# An antibody Fv against an actinomycete Nudix hydrolase domain

The target was a Nudix hydrolase domain-containing protein from Actinomycetes.

Target sequence: MPTPEFILALRDMIGVHPLWLPGVKAVVTDDGGRLLLVRRADNGRWTVPAGIVEPGEEPAMTAVREVQEETGVIVRVSHLAGVGTTAPVVYPNGDHAQYLDVVMACEYVSGEARVNDDENLEVRWFESDALPELPPLHRRAIEWALDPHARAHFVPEPAGDDH

Starting Fv, numbered sequentially along each chain: VH: QVQLQESGPGLVKPSETLSLTCAVSGYTFNSDDDWGWIRQPPGKGLEWIGSIYYDGEAKYNPSLKSRVTISVDTSKNQFSLKLSSVTAADTAVYYCAGDFAFEPPEYNWGQGTLVTVSS VL: QSVLTQPPSVSAAPGQKVTISCSGSSSFSDKYQISWYQQLPGTAPKRLIYDNDRRPSGIPDRFSGSKSGTSATLGITGLQTGDEADYYCGTSSSSGVRVFGGGTKLEIK

This is the structural model for those sequences.
């Protein structure tokens, strides 16, 4: 996904100063329980479709838009799977960011999965018991979305916070 | 730019623990980066030892898994290797490397450090 | 457990072309992506190809990669004396276990 115009405008004003941004991950399943994954051109890793919530957009709208833009697949959002945050990131150009991580569980509606943008090398359906290597927050997103109770997850307390 | 540098003893006695640290400069760890150790015995090929994400989840070469621990210290921007019960067969150049989440992906290697296992 | 097999050596004259093969076992699926690494004498390896056929920025287009089934190939055209090195294929399984081939020495004669 190319850098949104509103981000470019912010960078023109603040340079590399840390940005706190709303991110969405879309966990897409079909009727057979397969998951739709994309392999990113920038790092070669398998991930769920993801993107930044743009001004005026609800997170569910972001999920549907990003899946369509990246894969050509049309989905509907079934539920909020959870909310967390990412670790801070510093990009090679010096930009600092950190993301609110909103995870949407989505169901396939139509379309043939394909590479539909310049930012992905491959798009593929995977059986849930044969997933490729995934980064930690993408593994978390899938675990949250596949919860059979369809409850929204959150991160309750830091691990070292004992009574 | 991003640089990785190995440090640690160049000589280890048999049966002891080989311990190395990789310092990363010009880059701060993030959740999707994968940090690894590879070794190369003199005149031989490359052998992957293992790798770790910043959250501490590690993966190991099955042939070494019982003797290897990789850890990360995000506050120091470092990750480490411990290989226990070494023998002469563990003599090798040890490389640390990172696979960064940027396009195109770059697998940056340290320059390597020779560790000799000898009494 | 995947095994990647490479020829131990290949040779060619300056200006010629060469290919280096990398073959997986029958348990090696076409889901796995192949990388290629160049190791010049006395240096750390450098990635030439990722995702079977992609070149990182700064790698000349005379280096190419391809993959068909369980077999992969590194192609080098316009050979230069500075290309004399060891070449390794490598893969990462869906579980994140990495495997390197045994390496191929390219001699420029």
């Amino acid at each position: 996904m190319p850098t949104p115009e509103f981000i470019l405008a912010l960078r023109d004003m603040i340079g590399v100063h840390p940005l706190w941004l709303p991110g969405v991950k879309a966990v897409v399943t079909d009727d057979g329980g397969r998951l739709l994954l994309v392999r990113r051109a920038d790092n070669g890793r398998w991930t769920v479709p993801a993107g930044i919530v743009e001004p005026g957009e609800e997170p569910a709208m972001t999920a549907v838009r990003e899946v369509q833009e990246e894969t050509g697949v049309i989905v509907r959002v079934s539920h909020l799977a959870g909310v967390g945050t990412t670790a801070p990131v510093v990009y090679p150009n010096g930009d600092h960011a950190q993301y609110l991580d909103v995870v949407m569980a989505c169901e396939y509606v139509s379309g043939e999965a394909r590479v539909n943008d310049d930012e992905n090398l491959e798009v593929r359906w995977f059986e849930s018991d044969a997933l490729p290597e995934l980064p930690p927050l993408h593994r978390r997103a899938i675990e949250w979305a596949l919860d059979p109770h369809a409850r929204a997850h959150f991160v309750p307390e830091p691990a070292g916070d004992d009574h | 730019q991003v640089q990785l540098q190995e440090s640690g003893p160049g000589l280890v006695k048999p049966s002891e623990t080989l311990s190395l640290t990789c310092a990363v400069s010009g880059y701060t760890f993030n959740s999707d980066d994968d940090w690894g150790w590879i070794r190369q015995p003199p005149g031989k090929g490359l052998e992957w030892i293992g790798s770790i994400y910043y959250d501490g989840e590690a993966k190991y070469n099955p042939s070494l898994k019982s003797r290897v621990t990789i850890s990360v210290d995000t506050s120091k921007n470092q990750f480490s290797l411990k290989l226990s019960s070494v023998t002469a067969a563990d003599t090798a150049v040890y490389y640390c490397a990172g696979d960064f989440a940027f396009e195109p992906p770059e697998y940056n290697w340290g320059q390597g450090t020779l560790v000799t296992v000898s009494s | 457990q995947s095994v990647l097999t490479q020829p131990p050596s290949v040779s060619a004259a300056p200006g010629q072309k060469v290919t280096i093969s990398c073959s997986g076992s029958s348990s090696f699926s076409d889901k796995y992506q192949i990388s290629w690494y160049q190791q010049l004498p006395g240096t750390a390896p450098k990635r030439l190809i990722y995702d079977n056929d992609r070149r990182p920025s700064g790698i000349p287009d005379r280096f190419s990669g391809s993959k068909s089934g369980t077999s992969a190939t590194l192609g080098i055209t316009g050979l230069q004396t500075g290309d004399e090195a060891d070449y390794y294929c490598g893969t990462s399984s869906s579980s994140g276990v990495r495997v390197f081939g045994g390496g191929t020495k390219l001699e420029i004669k």

All structures and binding effects here are model predictions, and experiments might show otherwise.

## 1. VH S31V + VH P105S + VL Q33E

VH S31V + VH P105S + VL Q33E was predicted to weaken binding relative to the starting design, which remained the reference. VH S31 had rested against target L137 and VL Q33 against target R39, while VH P105 had no steady partner. The candidate could not be placed confidently, so the cause was unclear.

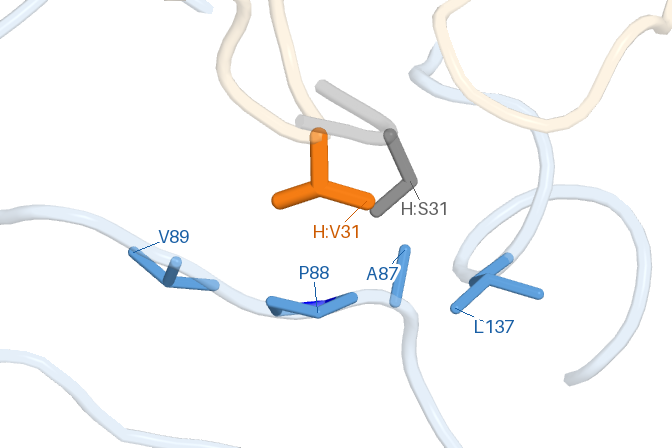
VH S31V near target A87, P88, V89 and L137, with the old side chain gray, the new one orange and target residues blue. The close-ups each come from a single predicted structure, whose polar contacts are dashed; the description keeps to bonds found in a majority of the models.

## 2. VH N30Q + VH D32L

VH N30Q + VH D32L was expected to reduce affinity. VH N30 had packed against target V89, while VH D32 had touched target P135 and made a backbone hydrogen bond to R45. No reliable pose emerged. Leucine may have suited the arginine's surroundings less well than aspartate.

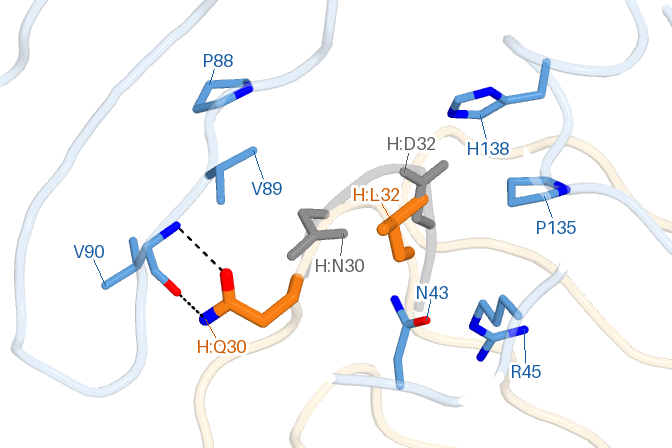
VH D32L and N30Q near target R45, V89 and P135.

## 3. VH A101W + VH E103N + VL D51N

VH A101W + VH E103N + VL D51N was predicted to strengthen binding greatly and became the reference. In a shifted pose, VL position 51 exchanged a salt bridge with target R39 for a hydrogen bond to the A41 backbone. VH N103 grazed target N43 and R45, VH D32 gained target P136, and VH P104 reached target P92. The tryptophan lost alanine's contact with target N43 and found no steady replacement, so the benefit may have come from the overall repositioning.

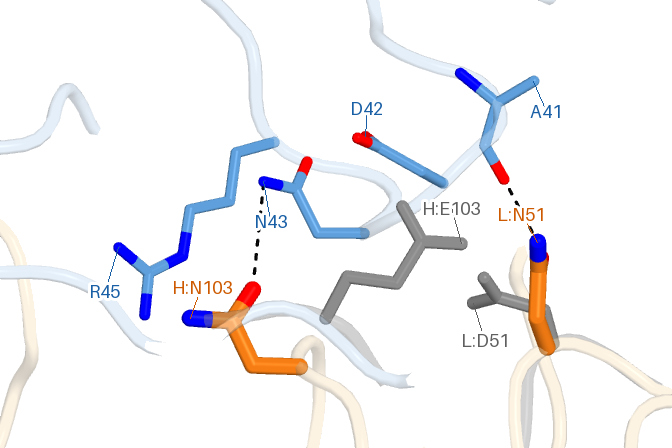
VL D51N and VH E103N near target A41, D42, N43 and R45, with the old binder laid onto the new pose.

## 4. VH Y27M + VH N103D

With VH Y27M + VH N103D, binding was predicted to weaken. VH position 27 stayed peripheral, brushing target V90 instead of P88, and the aspartate lost the light contacts with target N43 and R45. The pose moved: VH Y54 gained target A87, but VH D55 lost its salt bridge to target R139 and VH E57 its packing there, a plausible source of the decline.

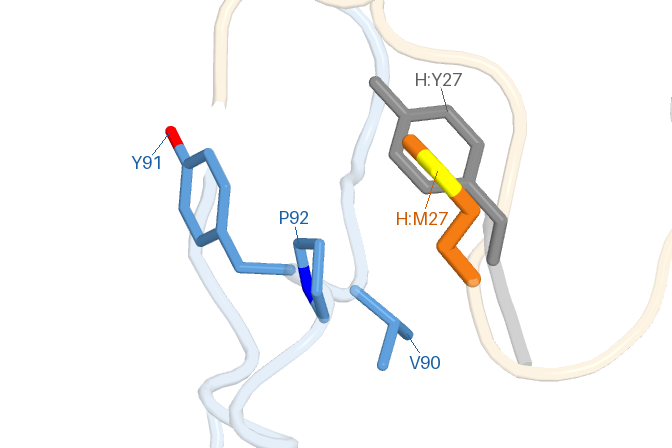
VH Y27M near target V90, Y91 and P92, with the old binder laid onto the new pose.

## 5. VH D32E + VH F102N

The pair VH D32E + VH F102N was expected to reduce affinity. Glutamate kept the backbone hydrogen bond to target R45 but lost aspartate's packing along P135–L137 and its hydrogen bond to the L137 backbone, suggesting that length mattered even with charge preserved. Asparagine also gave up the phenyl ring's contacts with target N43 and R45, so either change could have been responsible.

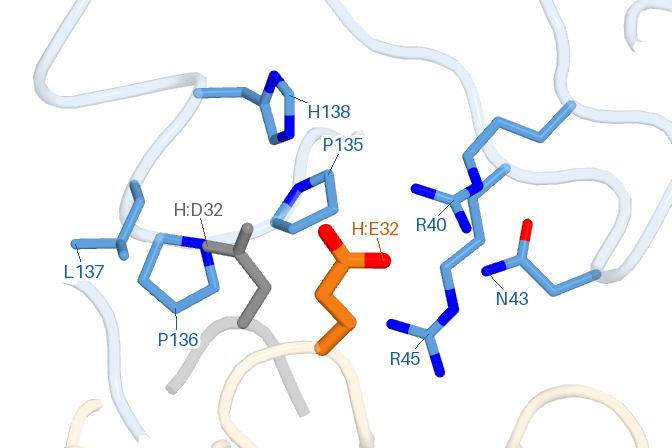
VH D32E near target R45, P135, P136 and L137.

## 6. VH T28A + VH N30F + VH S31D

VH T28A + VH N30F + VH S31D left predicted affinity about unchanged, and the reference stood. VH position 28 remained unengaged, VH F30 met target P88 instead of A87, and VH D31 hydrogen-bonded to the target A87 backbone and lay against L137. VH W101 replaced VH F102 against target R45. The new contacts evidently brought no net advantage.

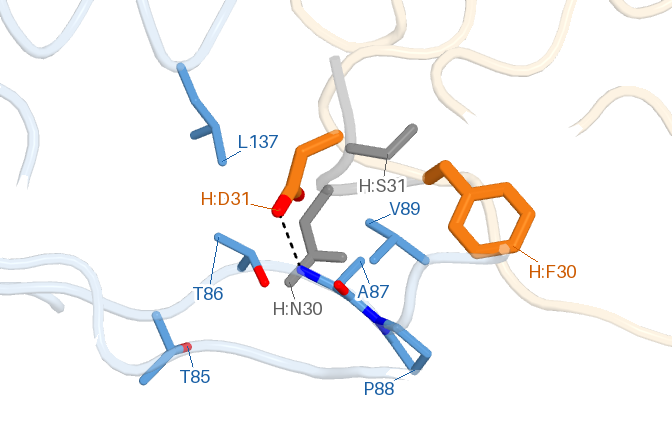
VH S31D and N30F near target A87, P88 and L137.

## 7. VH Y53H + VH D99W + VL N51K

VH Y53H + VH D99W + VL N51K was predicted to weaken binding sharply. VH Y53 had hydrogen-bonded to target E133 and covered P135 and P136, VH D99 had paired with target R45, and VL N51 had bonded to the target A41 backbone. With all these polar partners altered and no dependable pose, the damage could not be apportioned.

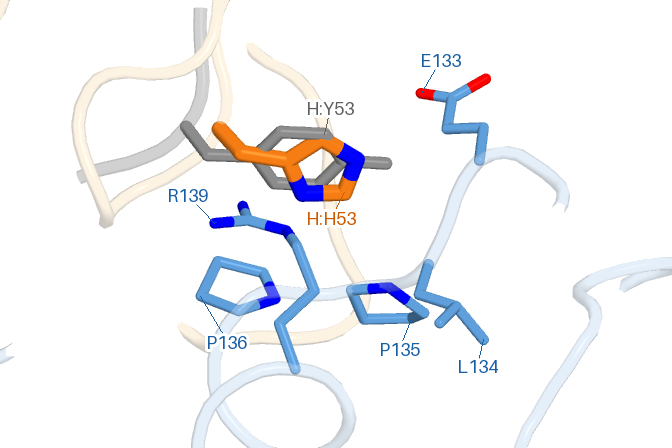
VH Y53H near target E133, P135 and P136, with the candidate laid onto the earlier pose.

## 8. VH E57W + VL Q33L

VH E57W + VL Q33L was expected to enhance affinity, and both changes were carried forward. As the pose shifted, tryptophan retained packing against target R139 and added E133. Leucine traded glutamine's hydrogen bond to target R39 for packing against N43 and L121. Nonpolar surface probably helped at one or both sites, since even charged side chains offer carbon stems to lean on.

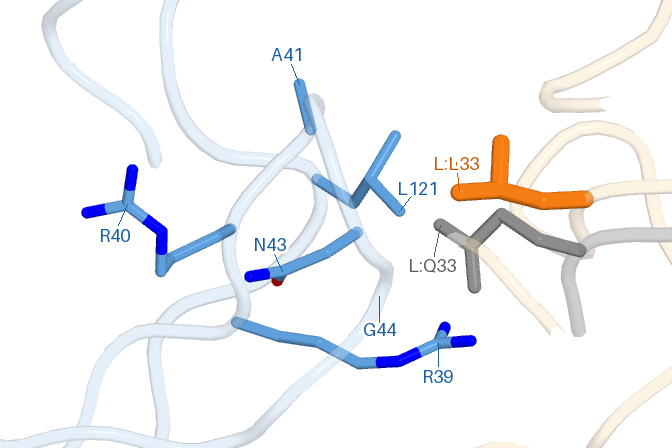
VL Q33L near target R39, N43 and L121.

## 9. VH F102N + VL L33Y + VL R98N

For VH F102N + VL L33Y + VL R98N, the prediction was much weaker binding. Tyrosine extended leucine's contacts to target R39 and G44. However, VH N102 left target N43 and only skimmed V89 and V90, while VL N98 lost arginine's salt bridge to target E133. These losses may have outweighed the added packing.

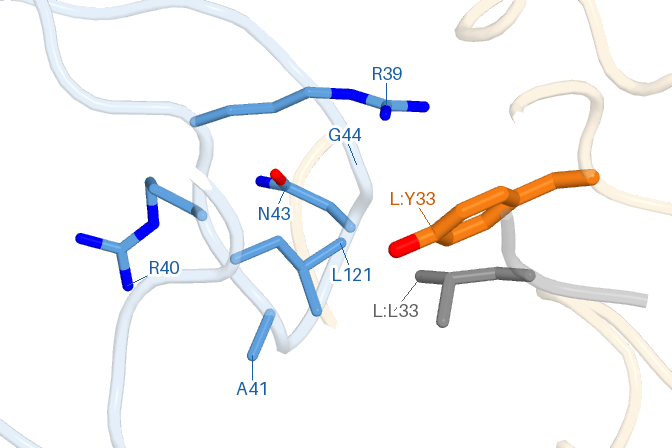
VL L33Y near target R39, N43, G44 and L121.

## 10. VL K31R + VL R98N

VL K31R + VL R98N was expected to reduce affinity. VL R31 preserved lysine's backbone hydrogen bond to target R39 and packing against E122, but brought positive charge near target R124. Removing VL R98 relieved a similar approach to target R45 at the price of the E133 salt bridge. New repulsion, the lost bridge or both could explain the result.

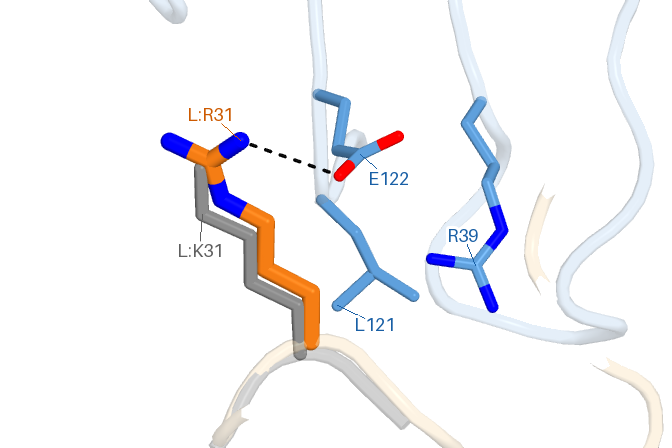
VL K31R near target R39, L121 and E122.

## 11. VH D55N + VL Y50F + VL G96D

VH D55N + VL Y50F + VL G96D was predicted to weaken binding severely. VH D55 had touched target P136 and formed a salt bridge with R139, which a neutral amide cannot reproduce. VL Y50 had only brushed target P92, and VL G96 target E133. An acid beside E133 might have been repelled, but no trustworthy pose was available to confirm this.

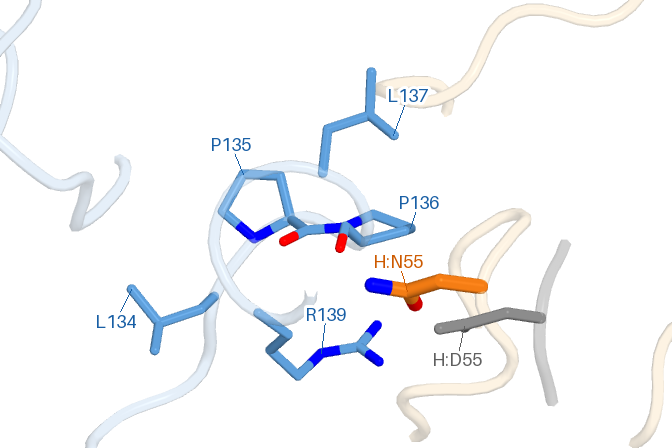
VH D55N near target P136 and R139, with the candidate laid onto the earlier pose.

## 12. VH Y54L + VH W57Q + VL S94M

Expected affinity stayed roughly level with VH Y54L + VH W57Q + VL S94M, which was not retained. In an altered pose, methionine reached target W46 and F126, and its backbone bonded to that of E133. Glutamine hydrogen-bonded to target R139 but gave up E133, and leucine lost tyrosine's contact with target P136. Gains and losses apparently cancelled.

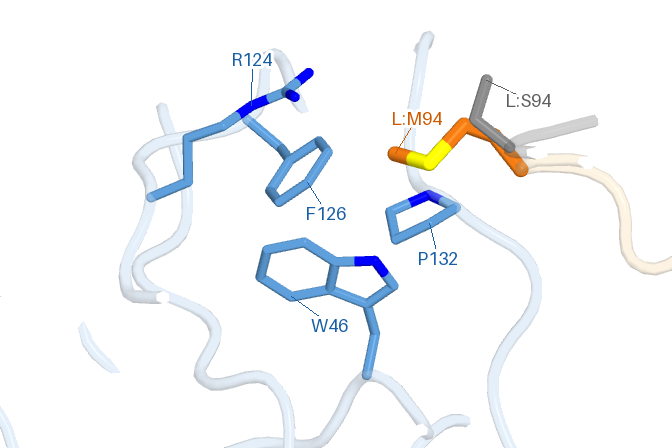
VL S94M near target W46 and F126, with the old binder laid onto the new pose.

## 13. VH D99S + VH F102W + VH Y107K

VH D99S + VH F102W + VH Y107K was predicted to strengthen binding and became the reference. Where phenylalanine had met target N43, the larger indole spanned R40, D42, V89 and Y91. Serine surrendered the salt bridge to target R45, and VH position 107 had no steady contact before or after. Broader aromatic packing was the likeliest benefit, although it was not tested alone.

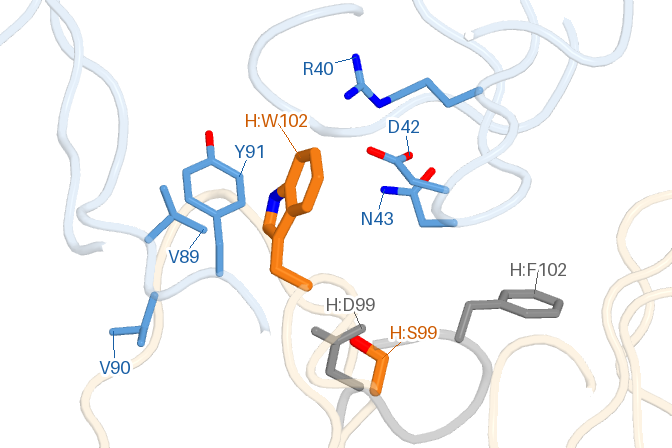
VH F102W and D99S near target R40, D42, V89 and Y91, with the old binder laid onto the new pose.

## 14. VH N30I + VH D55F + VH W102F

VH N30I + VH D55F + VH W102F was expected to reduce affinity greatly. The changes replaced a residue resting on target A87, removed the acid paired with target R139, and shrank the ring that had reached target V89 and Y91. Lost charge pairing and packing were plausible causes, though the pose was too uncertain to tell.

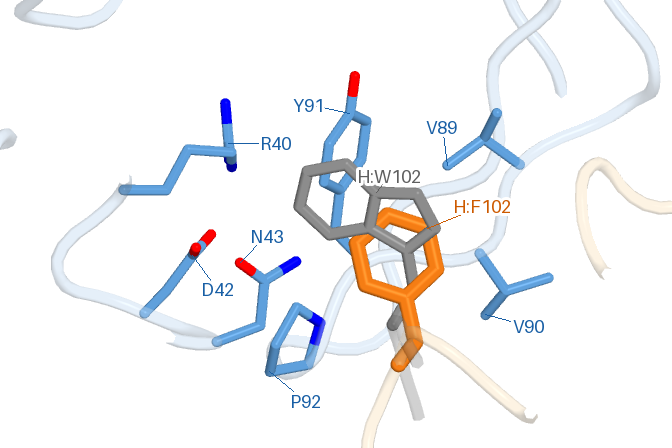
VH W102F near target R40, D42, V89 and Y91.

## 15. VH S31T + VH Y53G + VH Y54F

With VH S31T + VH Y53G + VH Y54F, binding was predicted to weaken drastically. Serine had contacted target L137, and both tyrosines target P136. No convincing pose was found. Glycine was the most radical change, deleting both a ring suited to proline packing and the hydrogen bond to target E133, but the milder changes may have contributed.

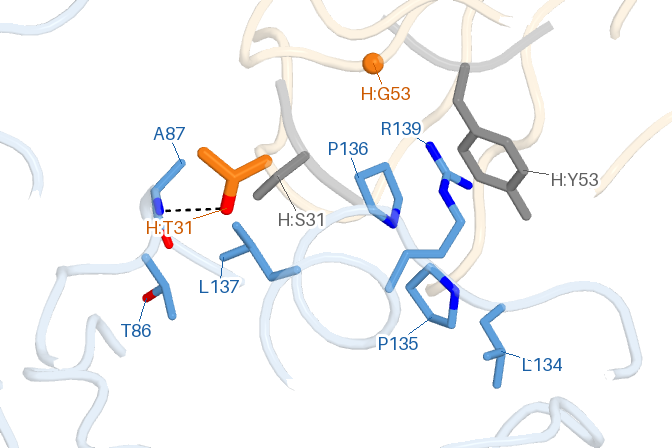
VH S31T and Y53G near target P135, P136 and L137.

## 16. VH S31M + VH W101Y + VL N51Y

VH S31M + VH W101Y + VL N51Y was expected to reduce affinity steeply. Methionine only grazed target L137, where serine had packed, and VH Y54 lost target P136. VL Y51 replaced a hydrogen bond to the target D42 backbone with packing. Yet VH Y101 added target N43 and P135, and VH D34 gained a salt bridge to target R45, so the contacts did not readily explain so large a decline.

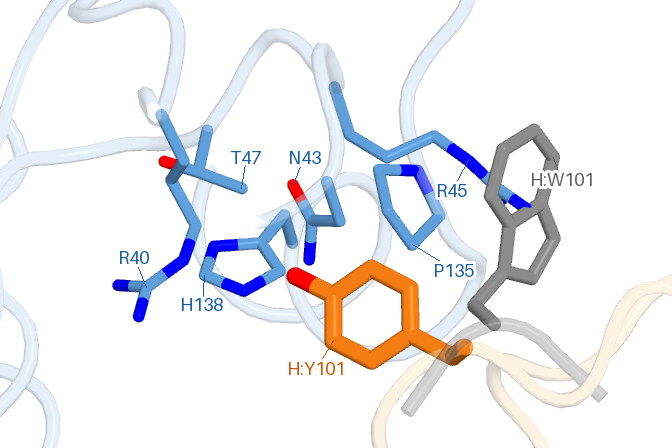
VH W101Y near target N43, R45 and P135.

## What the target wants from a binder

Candidate 13 was the best design, predicted to bind far more strongly than the start. It carried VH E57W + D99S + A101W + F102W + E103N + Y107K and VL Q33L + D51N.

Final sequence: VH: QVQLQESGPGLVKPSETLSLTCAVSGYTFNSDDDWGWIRQPPGKGLEWIGSIYYDGWAKYNPSLKSRVTISVDTSKNQFSLKLSSVTAADTAVYYCAGSFWWNPPEKNWGQGTLVTVSS VL: QSVLTQPPSVSAAPGQKVTISCSGSSSFSDKYLISWYQQLPGTAPKRLIYNNDRRPSGIPDRFSGSKSGTSATLGITGLQTGDEADYYCGTSSSSGVRVFGGGTKLEIK

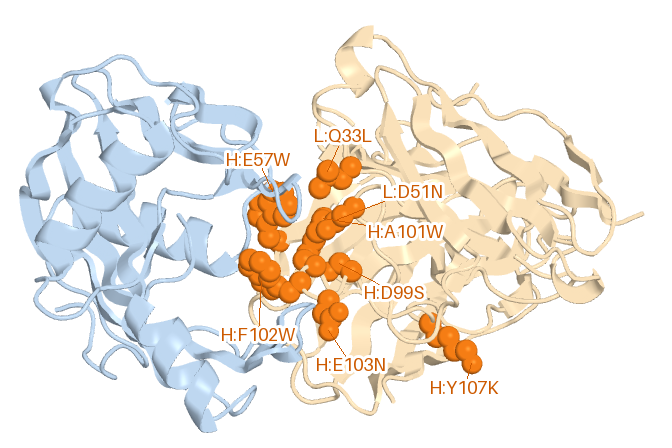
The final complex, with the target pale blue, the binder pale orange and side chains that differ from the start as orange spheres.

The predictions favored aromatic packing flanked by salt bridges, though changes always came in groups and individual roles remain inferences. Along target E133–R139, this meant tyrosines at VH 53 and 54 against the prolines, tryptophan at VH 57, aspartate at VH 55 for target R139, and arginine at VL 98 for target E133. Short polar side chains suited VH 31 and 32.

Around target R39–R45, the favored residues were tryptophan at VH 101 against target R45, tryptophan at VH 102 reaching across to target V89 and Y91, leucine at VL 33, and asparagine at VL 51 bonding to the target backbone.

The predictions argued against combinations that shrank VH 53 or 102, lengthened VH 32, neutralized VH 55 or VL 98, or enlarged VL 51. Not every salt bridge was needed: those from VL D51 and VH D99 disappeared in candidates with better predicted affinity.